The target was a DUF3892 domain-containing protein from Comamonadaceae.

Target sequence: MTLSVQIHYVNKVPRTDIHHSIKSVGGRNPDGKIWKLDLANAVAKALDATYRFYVSTGGKSVWVSVVKSASGHLYLKTDADSLNVNNLLSLPEFP

Starting nanobody sequence: EVQLVESGGGLVQPGGSLRLSCAASGYSISTLNMGWYRQAPGKGREFVAAINYNGITNYADSVKGRFTISRDNSKNTVYLQMNSLRAEDTAVYYCAAARGVGDDFEYWGQGTQVTVSS

Here is the predicted structure of the unmutated complex.
Amino acid sequence: MTLSVQIHYVNKVPRTDIHHSIKSVGGRNPDGKIWKLDLANAVAKALDATYRFYVSTGGKSVWVSVVKSASGHLYLKTDADSLNVNNLLSLPEFP
Amino acid sequence: EVQLVESGGGLVQPGGSLRLSCAASGYSISTLNMGWYRQAPGKGREFVAAINYNGITNYADSVKGRFTISRDNSKNTVYLQMNSLRAEDTAVYYCAAARGVGDDFEYWGQGTQVTVSS
Repeated sequence: MTLSVQIHYVNKVPRTDIHHSIKSVGGRNPDGKIWKLDLANAVAKALDATYRFYVSTGGKSVWVSVVKSASGHLYLKTDADSLNVNNLLSLPEFP
Repeated sequence: EVQLVESGGGLVQPGGSLRLSCAASGYSISTLNMGWYRQAPGKGREFVAAINYNGITNYADSVKGRFTISRDNSKNTVYLQMNSLRAEDTAVYYCAAARGVGDDFEYWGQGTQVTVSS
């Protein structure tokens, strides 16, 4: 089953290459529990279609895709980021 | 302990429509991710449609534009409206549920037969 999964939180590290700054992603399940996936696992789940990730802000939802950087690094990026801006980077850190 | 019972299957002519229902018991679907799978004769089980607890939908390409998944939390029921049916839609249709990310348990119904034939 392909689940649509909302990302609420990101964990970031300072990096000169912004495409490597996201270490993990996470969200809140309906029961209130926080889930967390490191970037490699999140990428794997998106590629094998276990999950289809999205972000939601102000009632507007935007899909998230796996993208390959110039250096060959696989990462997650919102589809609405036509100017190479990744709206995932604007999400809050884990509580 | 989630129990799922599908209904609404049957025999229909090509171009026709059916609406499948999946009645849930033992747990509220308001916190569940719900979906439909199907299995045609001689084939593996394939994804059809899903709707998460926030109402976000996802469809297999083969049904997009023809099928619509919906949920009615007050009736604890999920629906699959199937329009413009084709012979290749013939299958047993299964309702499925998942609690959330990190939960390995999935719940399945027993299935309902849909047959599209002239």

All structures and binding effects were computational predictions, not experimental measurements.

## Candidate 1

T31N/N52D (numbered sequentially along the chain) altered binder T31 in CDR1, which rested against target P30, and binder N52 in CDR2, which hydrogen-bonded to the target's Y54 and S4 backbone. Carrying this pair, the binder was predicted to attach far less firmly than the starting design. No reliable pose emerged, possibly because aspartate lacks asparagine's side-chain hydrogen-bond donor.

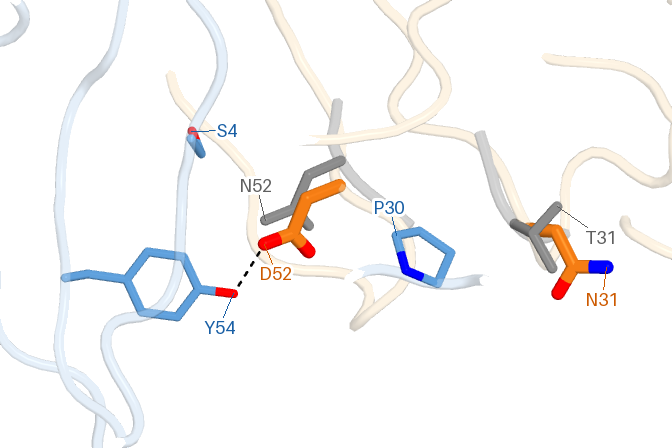
N52D and T31N (old side chains gray, new orange) with target S4, P30 and Y54 (blue). In every panel, a dashed line is a polar contact in that particular model; a bond that most other predictions lack is treated as absent in the text.

## Candidate 2

In Y53W/N54D/A98K/E106R, binder Y53 had touched target P30 and hydrogen-bonded to the target's R28 backbone, while binder N54 bonded to target Q6 and Y54. In CDR3, A98 grazed target M1 and E106 had no steady partner. The predictions made this set a loser for binding. Both new CDR3 residues met target M1, but the pose shifted and those hydrogen bonds disappeared, probably outweighing the gain.

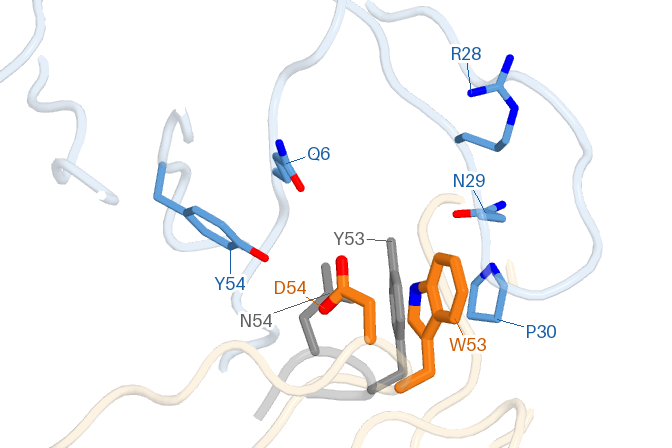
Y53W and N54D with target Q6, R28, P30 and Y54.

## Candidate 3

T31M/N52F replaced the binder's contacts with target P30, S4 and Y54. It was computed to be probably a far worse binder. It could not be placed confidently, perhaps because phenylalanine cannot reproduce asparagine's hydrogen bonds.

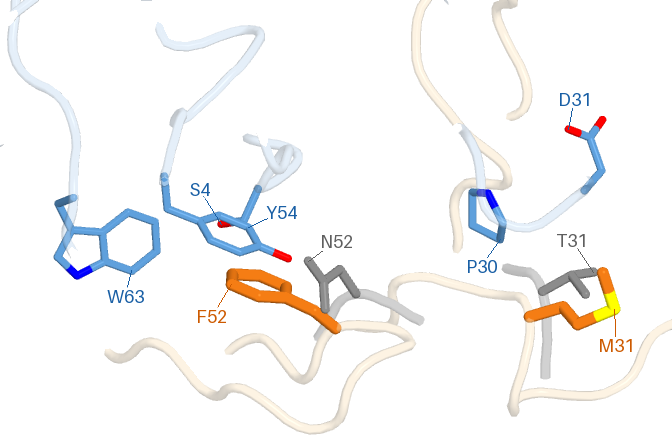
N52F and T31M with target S4, P30 and Y54.

## Candidate 4

N54Q/V101L lengthened binder N54, the partner of target Q6 and Y54, and CDR3 V101, which nestled against target V5, W35 and Y51. With these substitutions, the binder was expected to attach far less firmly. No dependable pose was found; leucine may have fitted the hydrophobic patch poorly, although its effect was not isolated.

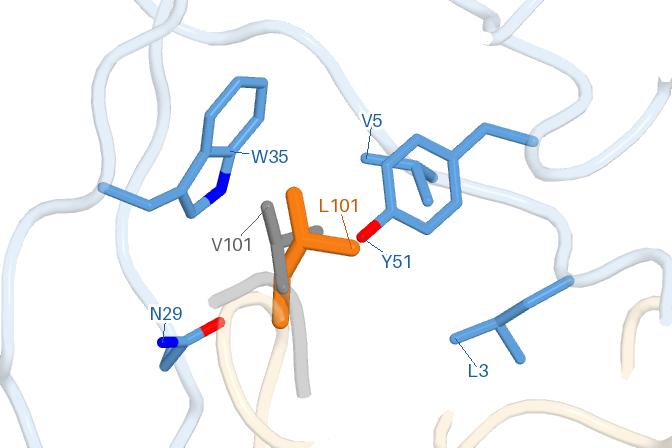
V101L with target V5, W35 and Y51.

## Candidate 5

N52D/E106D changed the binder's link to target S4 and Y54 and shortened a residue without steady contacts. I judged it a heavy loser for predicted binding. Its placement was unresolved, and the substitution shared with candidate 1 pointed to N52D as the likelier cause.

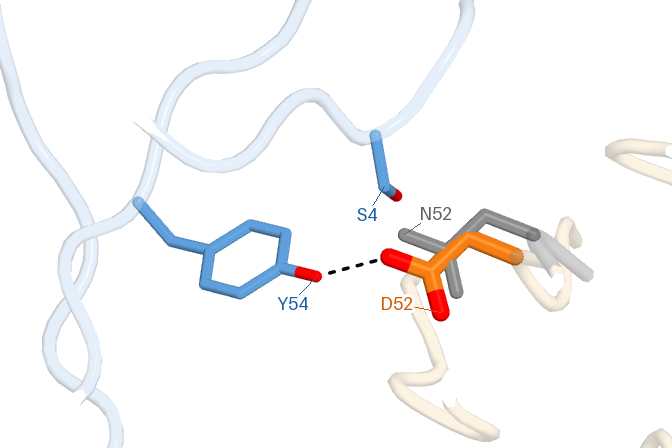
N52D with target S4 and Y54.

## Candidate 6

T31S/R99Y altered two binder residues at target P30: T31 lay against it and CDR3 R99 brushed it. The prediction indicated a probably better binder, which became the current lead. Binder S31 only grazed the proline, whereas Y99 packed against target P30 and D31 and hydrogen-bonded to the latter's side chain and backbone. Tyrosine's combination of ring and hydroxyl plausibly supplied the gain.

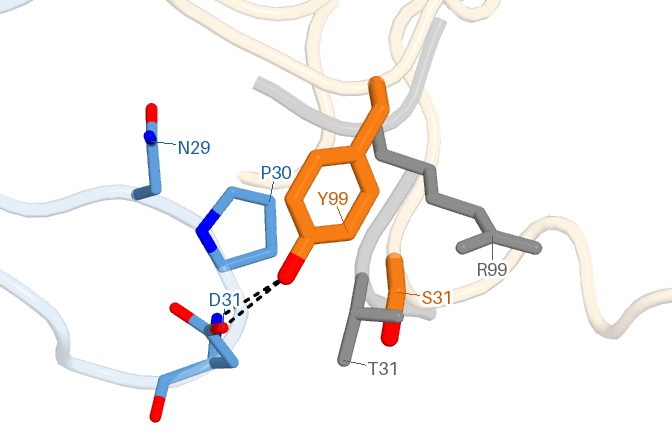
R99Y and T31S with target N29, P30 and D31.

## Candidate 7

In N33Y/N54V/A97V/E106D, CDR1 N33 had contacted target L3, binder N54 had bonded to target Y54, and the other two had skimmed target M1. So modified, the binder was predicted to attach less firmly than the current lead. Its Y33 reached target P30 while its Y99 lost that contact, suggesting competition between the rings. The hydrogen bond from binder position 54 also vanished.

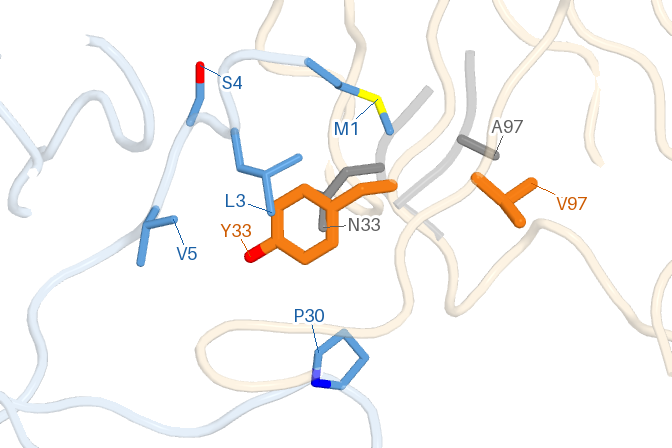
N33Y and A97V with target M1, L3 and P30.

## Candidate 8

Y27R/A98G/F105V/E106R involved little direct contact: binder A98 grazed target M1 and L3, binder E106 grazed target M1, and the others had no steady partners. The set was a predicted winner and became the current lead. The binder's framework F47 gained contact with target M1 and T2, and its I56 with target S4. However, hydrogen bonds were lost elsewhere and binder R106 approached the like-charged target K33, so the contacts did not clearly explain the improvement.

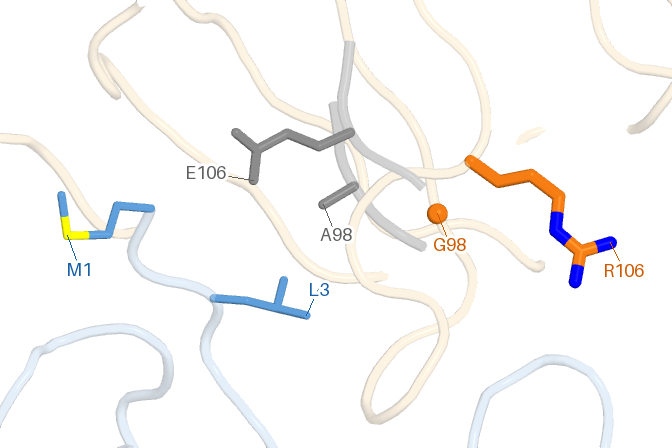
A98G and E106R with target M1 and L3.

## Candidate 9

N58G/Y99V changed CDR2 N58, which touched target T2 and hydrogen-bonded to target S4, and binder Y99, which lay against target D31. Modelling marked it as probably a far worse binder. No credible pose remained, presumably because the smaller residues could not reach those partners.

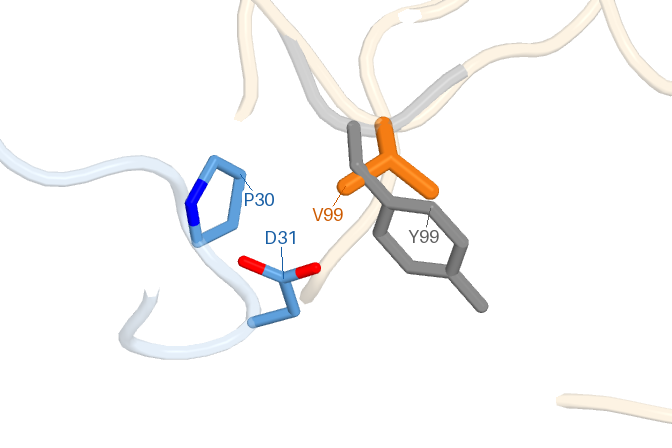
Y99V with target P30 and D31.

## Candidate 10

Y53G/V101H replaced the binder's ring on target P30 and its valine among target V5, W35, L37 and Y51. Carrying both, the binder was expected to hold far less firmly. Its pose was uncertain; losing the ring and putting a polar histidine in a hydrophobic site could each have contributed.

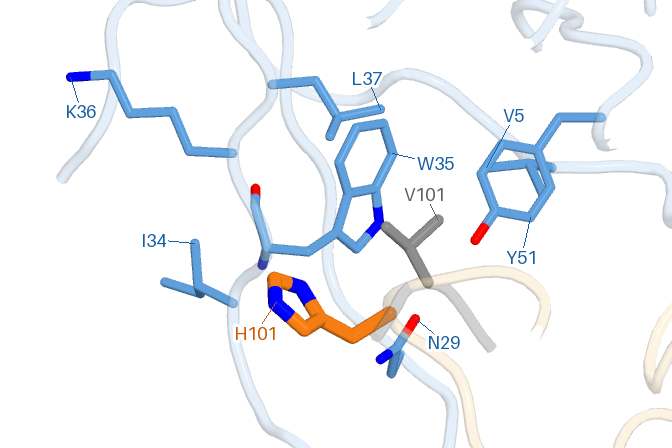
V101H, overlaid on the earlier design's pose, with target V5, W35, L37 and Y51.

## Candidate 11

N33Y/A50M/G100E/G102V enlarged the binder's contact with target L3 and three small residues that skimmed target T2, L3, N29 and Y51. I counted it a substantial loser in predicted binding. The complex had no reliable arrangement, possibly because the added bulk prevented close approach.

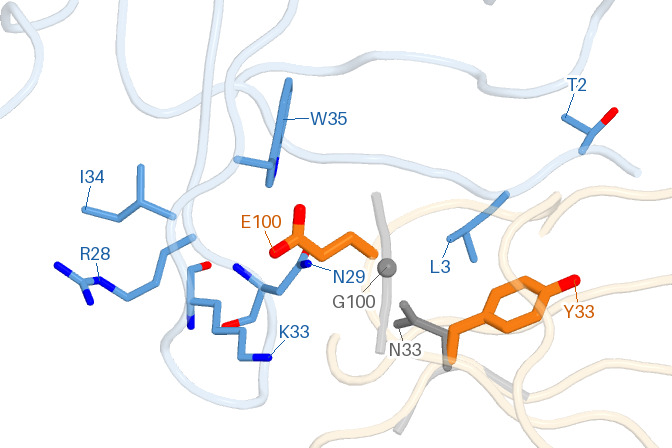
G100E and N33Y, overlaid on the earlier design's pose, with target L3, N29 and W35.

## Candidate 12

N54T/D104E altered the binder's hydrogen-bond partners for target Y54 and Y51, respectively. It was modelled as probably a better binder and became the current lead. Binder T54 gave up its bond, but E104 in CDR3 kept its own and also reached target M1. Glutamate's extra length may have provided the benefit.

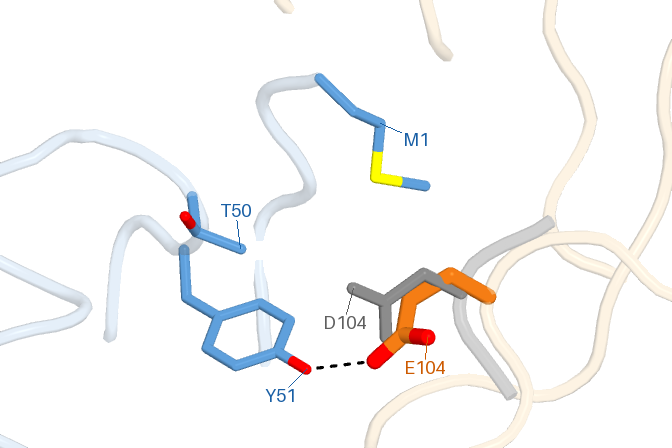
D104E with target M1, T50 and Y51.

## Candidate 13

G100P/E104N changed binder G100, which brushed target L3 and N29, and the glutamate engaging target M1 and Y51. With this pair, predicted attachment was far less firm. No trustworthy pose resulted; proline may have distorted CDR3, while the shorter asparagine may have lost reach.

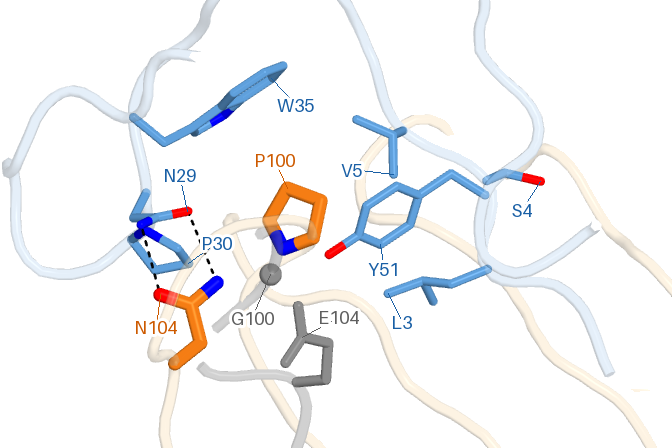
G100P and E104N with target L3, N29 and Y51.

## Candidate 14

N33Y/N52Y/T54G/N58I replaced binder residues facing target T2, L3, S4 and Y54. The calculations made it a loser by a wide margin. The binder found no convincing placement, plausibly because both asparagines that hydrogen-bonded to target S4 were gone.

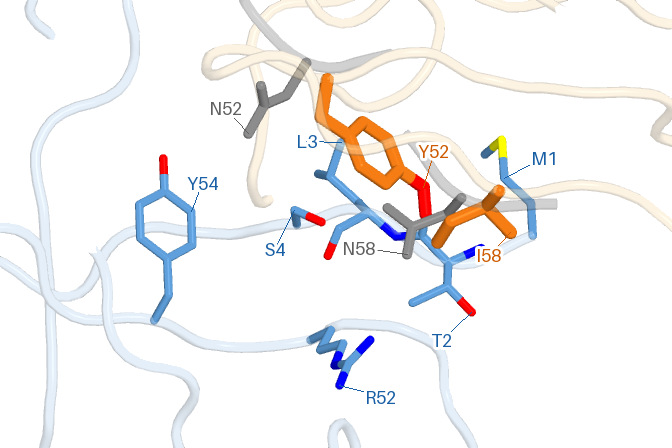
N52Y and N58I with target T2, S4, R52 and Y54.

## Candidate 15

In N33Y/N52S/Y53F/I56V, the first three residues had met target L3, S4, P30 and Y54, while CDR2 I56 covered target S4, Y54 and W63. The computed result was probably a far worse binder. Although binder Y33 bonded to the target's S4 backbone and binder F53 retained target P30, serine lost asparagine's hydrogen bonds and valine lost target Y54. These losses likely dominated.

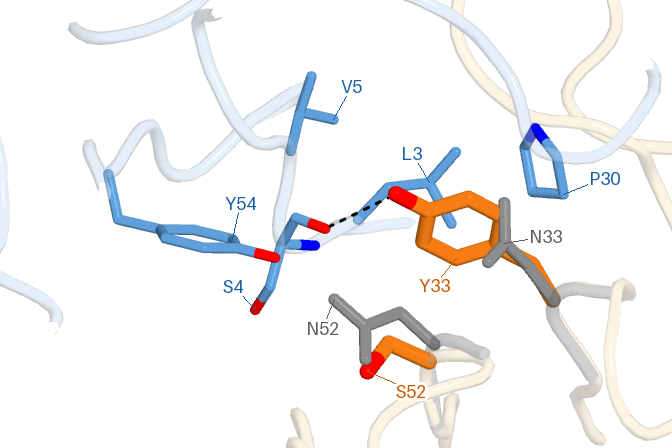
N33Y and N52S with target L3, S4, P30 and Y54.

## Candidate 16

S31L/Y99E exchanged the serine grazing target P30 and the tyrosine against target D31. Bearing these, the binder was predicted to attach less firmly. Leucine packed against the proline, but glutamate placed a negative charge beside target D31, suggesting repulsion.

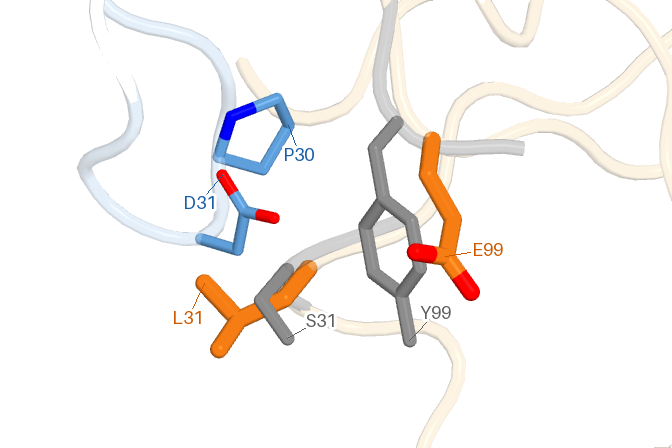
Y99E and S31L with target P30 and D31.

## Candidate 17

S31Y/N33L/Y99R/G100Q altered binder residues adjoining target L3, N29, P30 and D31. I rated it a pronounced loser for modelled binding. The new CDR1 residues packed against target P30 and L3, and binder Q100 bonded to target D31. Yet the pose moved, and binder F47, I56 and position 99 lost contacts, perhaps because the larger side chains unseated the loops.

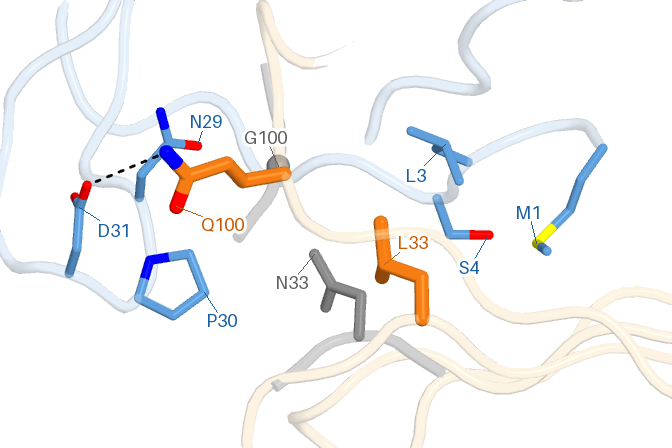
G100Q and N33L with target L3, N29 and D31.

## Candidate 18

I56R/G100Y replaced the isoleucine on target S4, Y54 and W63 and the glycine near target L3 and N29. The prediction was of a probably much poorer binder. Arginine bonded to target S61 but left target W63, while the new tyrosine engaged target N29, D31 and K33 as binder Y99 lost its contact. The new interactions apparently could not compensate.

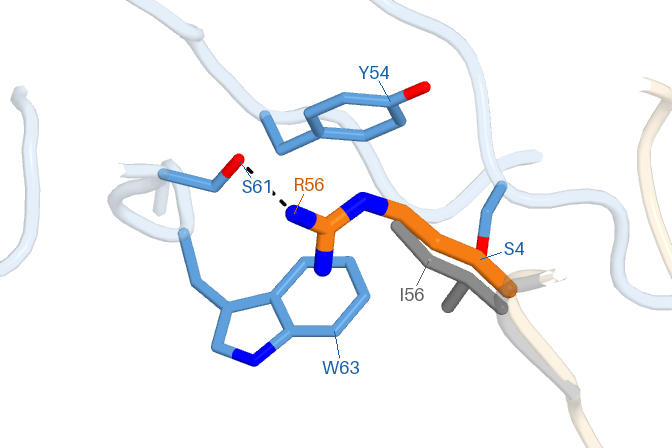
I56R with target S4, Y54, S61 and W63.

## Candidate 19

T54V/R106K changed the threonine brushing target Y54 and the arginine near target K33. Carrying these, the binder was expected to attach about as firmly, and the current lead was retained. Valine kept the light contact and lysine had no steady partner, suggesting that neither the hydroxyl nor the like-charge pairing mattered much.

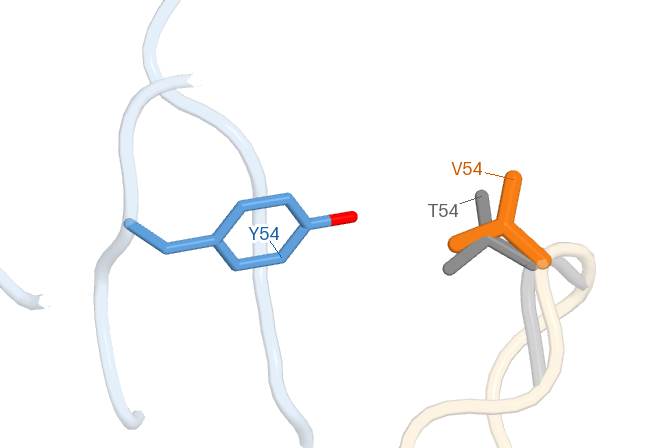
T54V with target Y54.

## The resulting design

Candidate 12 was best overall, carrying Y27R/T31S/N54T/A98G/R99Y/D104E/F105V/E106R, and was predicted to bind far better than the starting design.

Final sequence: EVQLVESGGGLVQPGGSLRLSCAASGRSISSLNMGWYRQAPGKGREFVAAINYTGITNYADSVKGRFTISRDNSKNTVYLQMNSLRAEDTAVYYCAAGYGVGDEVRYWGQGTQVTVSS

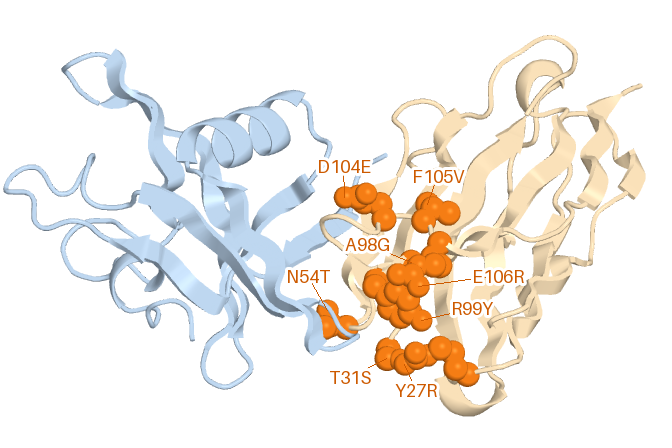
The final complex, with the target pale blue, the binder pale orange and substituted side chains as orange spheres.

Because substitutions always came in groups, individual preferences remained inferences. Along the target's N-terminal segment and neighbouring strands, the predictions favored a binder with asparagines at 52 and 58 for hydrogen bonding, a compact N33, and hydrophobic packing from F47 and I56. They also favored binder tyrosines at 53 and 99 against the target's P30–D31 loop, valine at 101 against target V5, W35, L37 and Y51, and glutamate at 104 reaching target M1 and Y51. Binder position 54 tolerated threonine or valine. The predictions disfavored designs that replaced binder N52, enlarged its G100 or V101, put tyrosine at its position 33, or set an acidic residue at 99 beside target D31.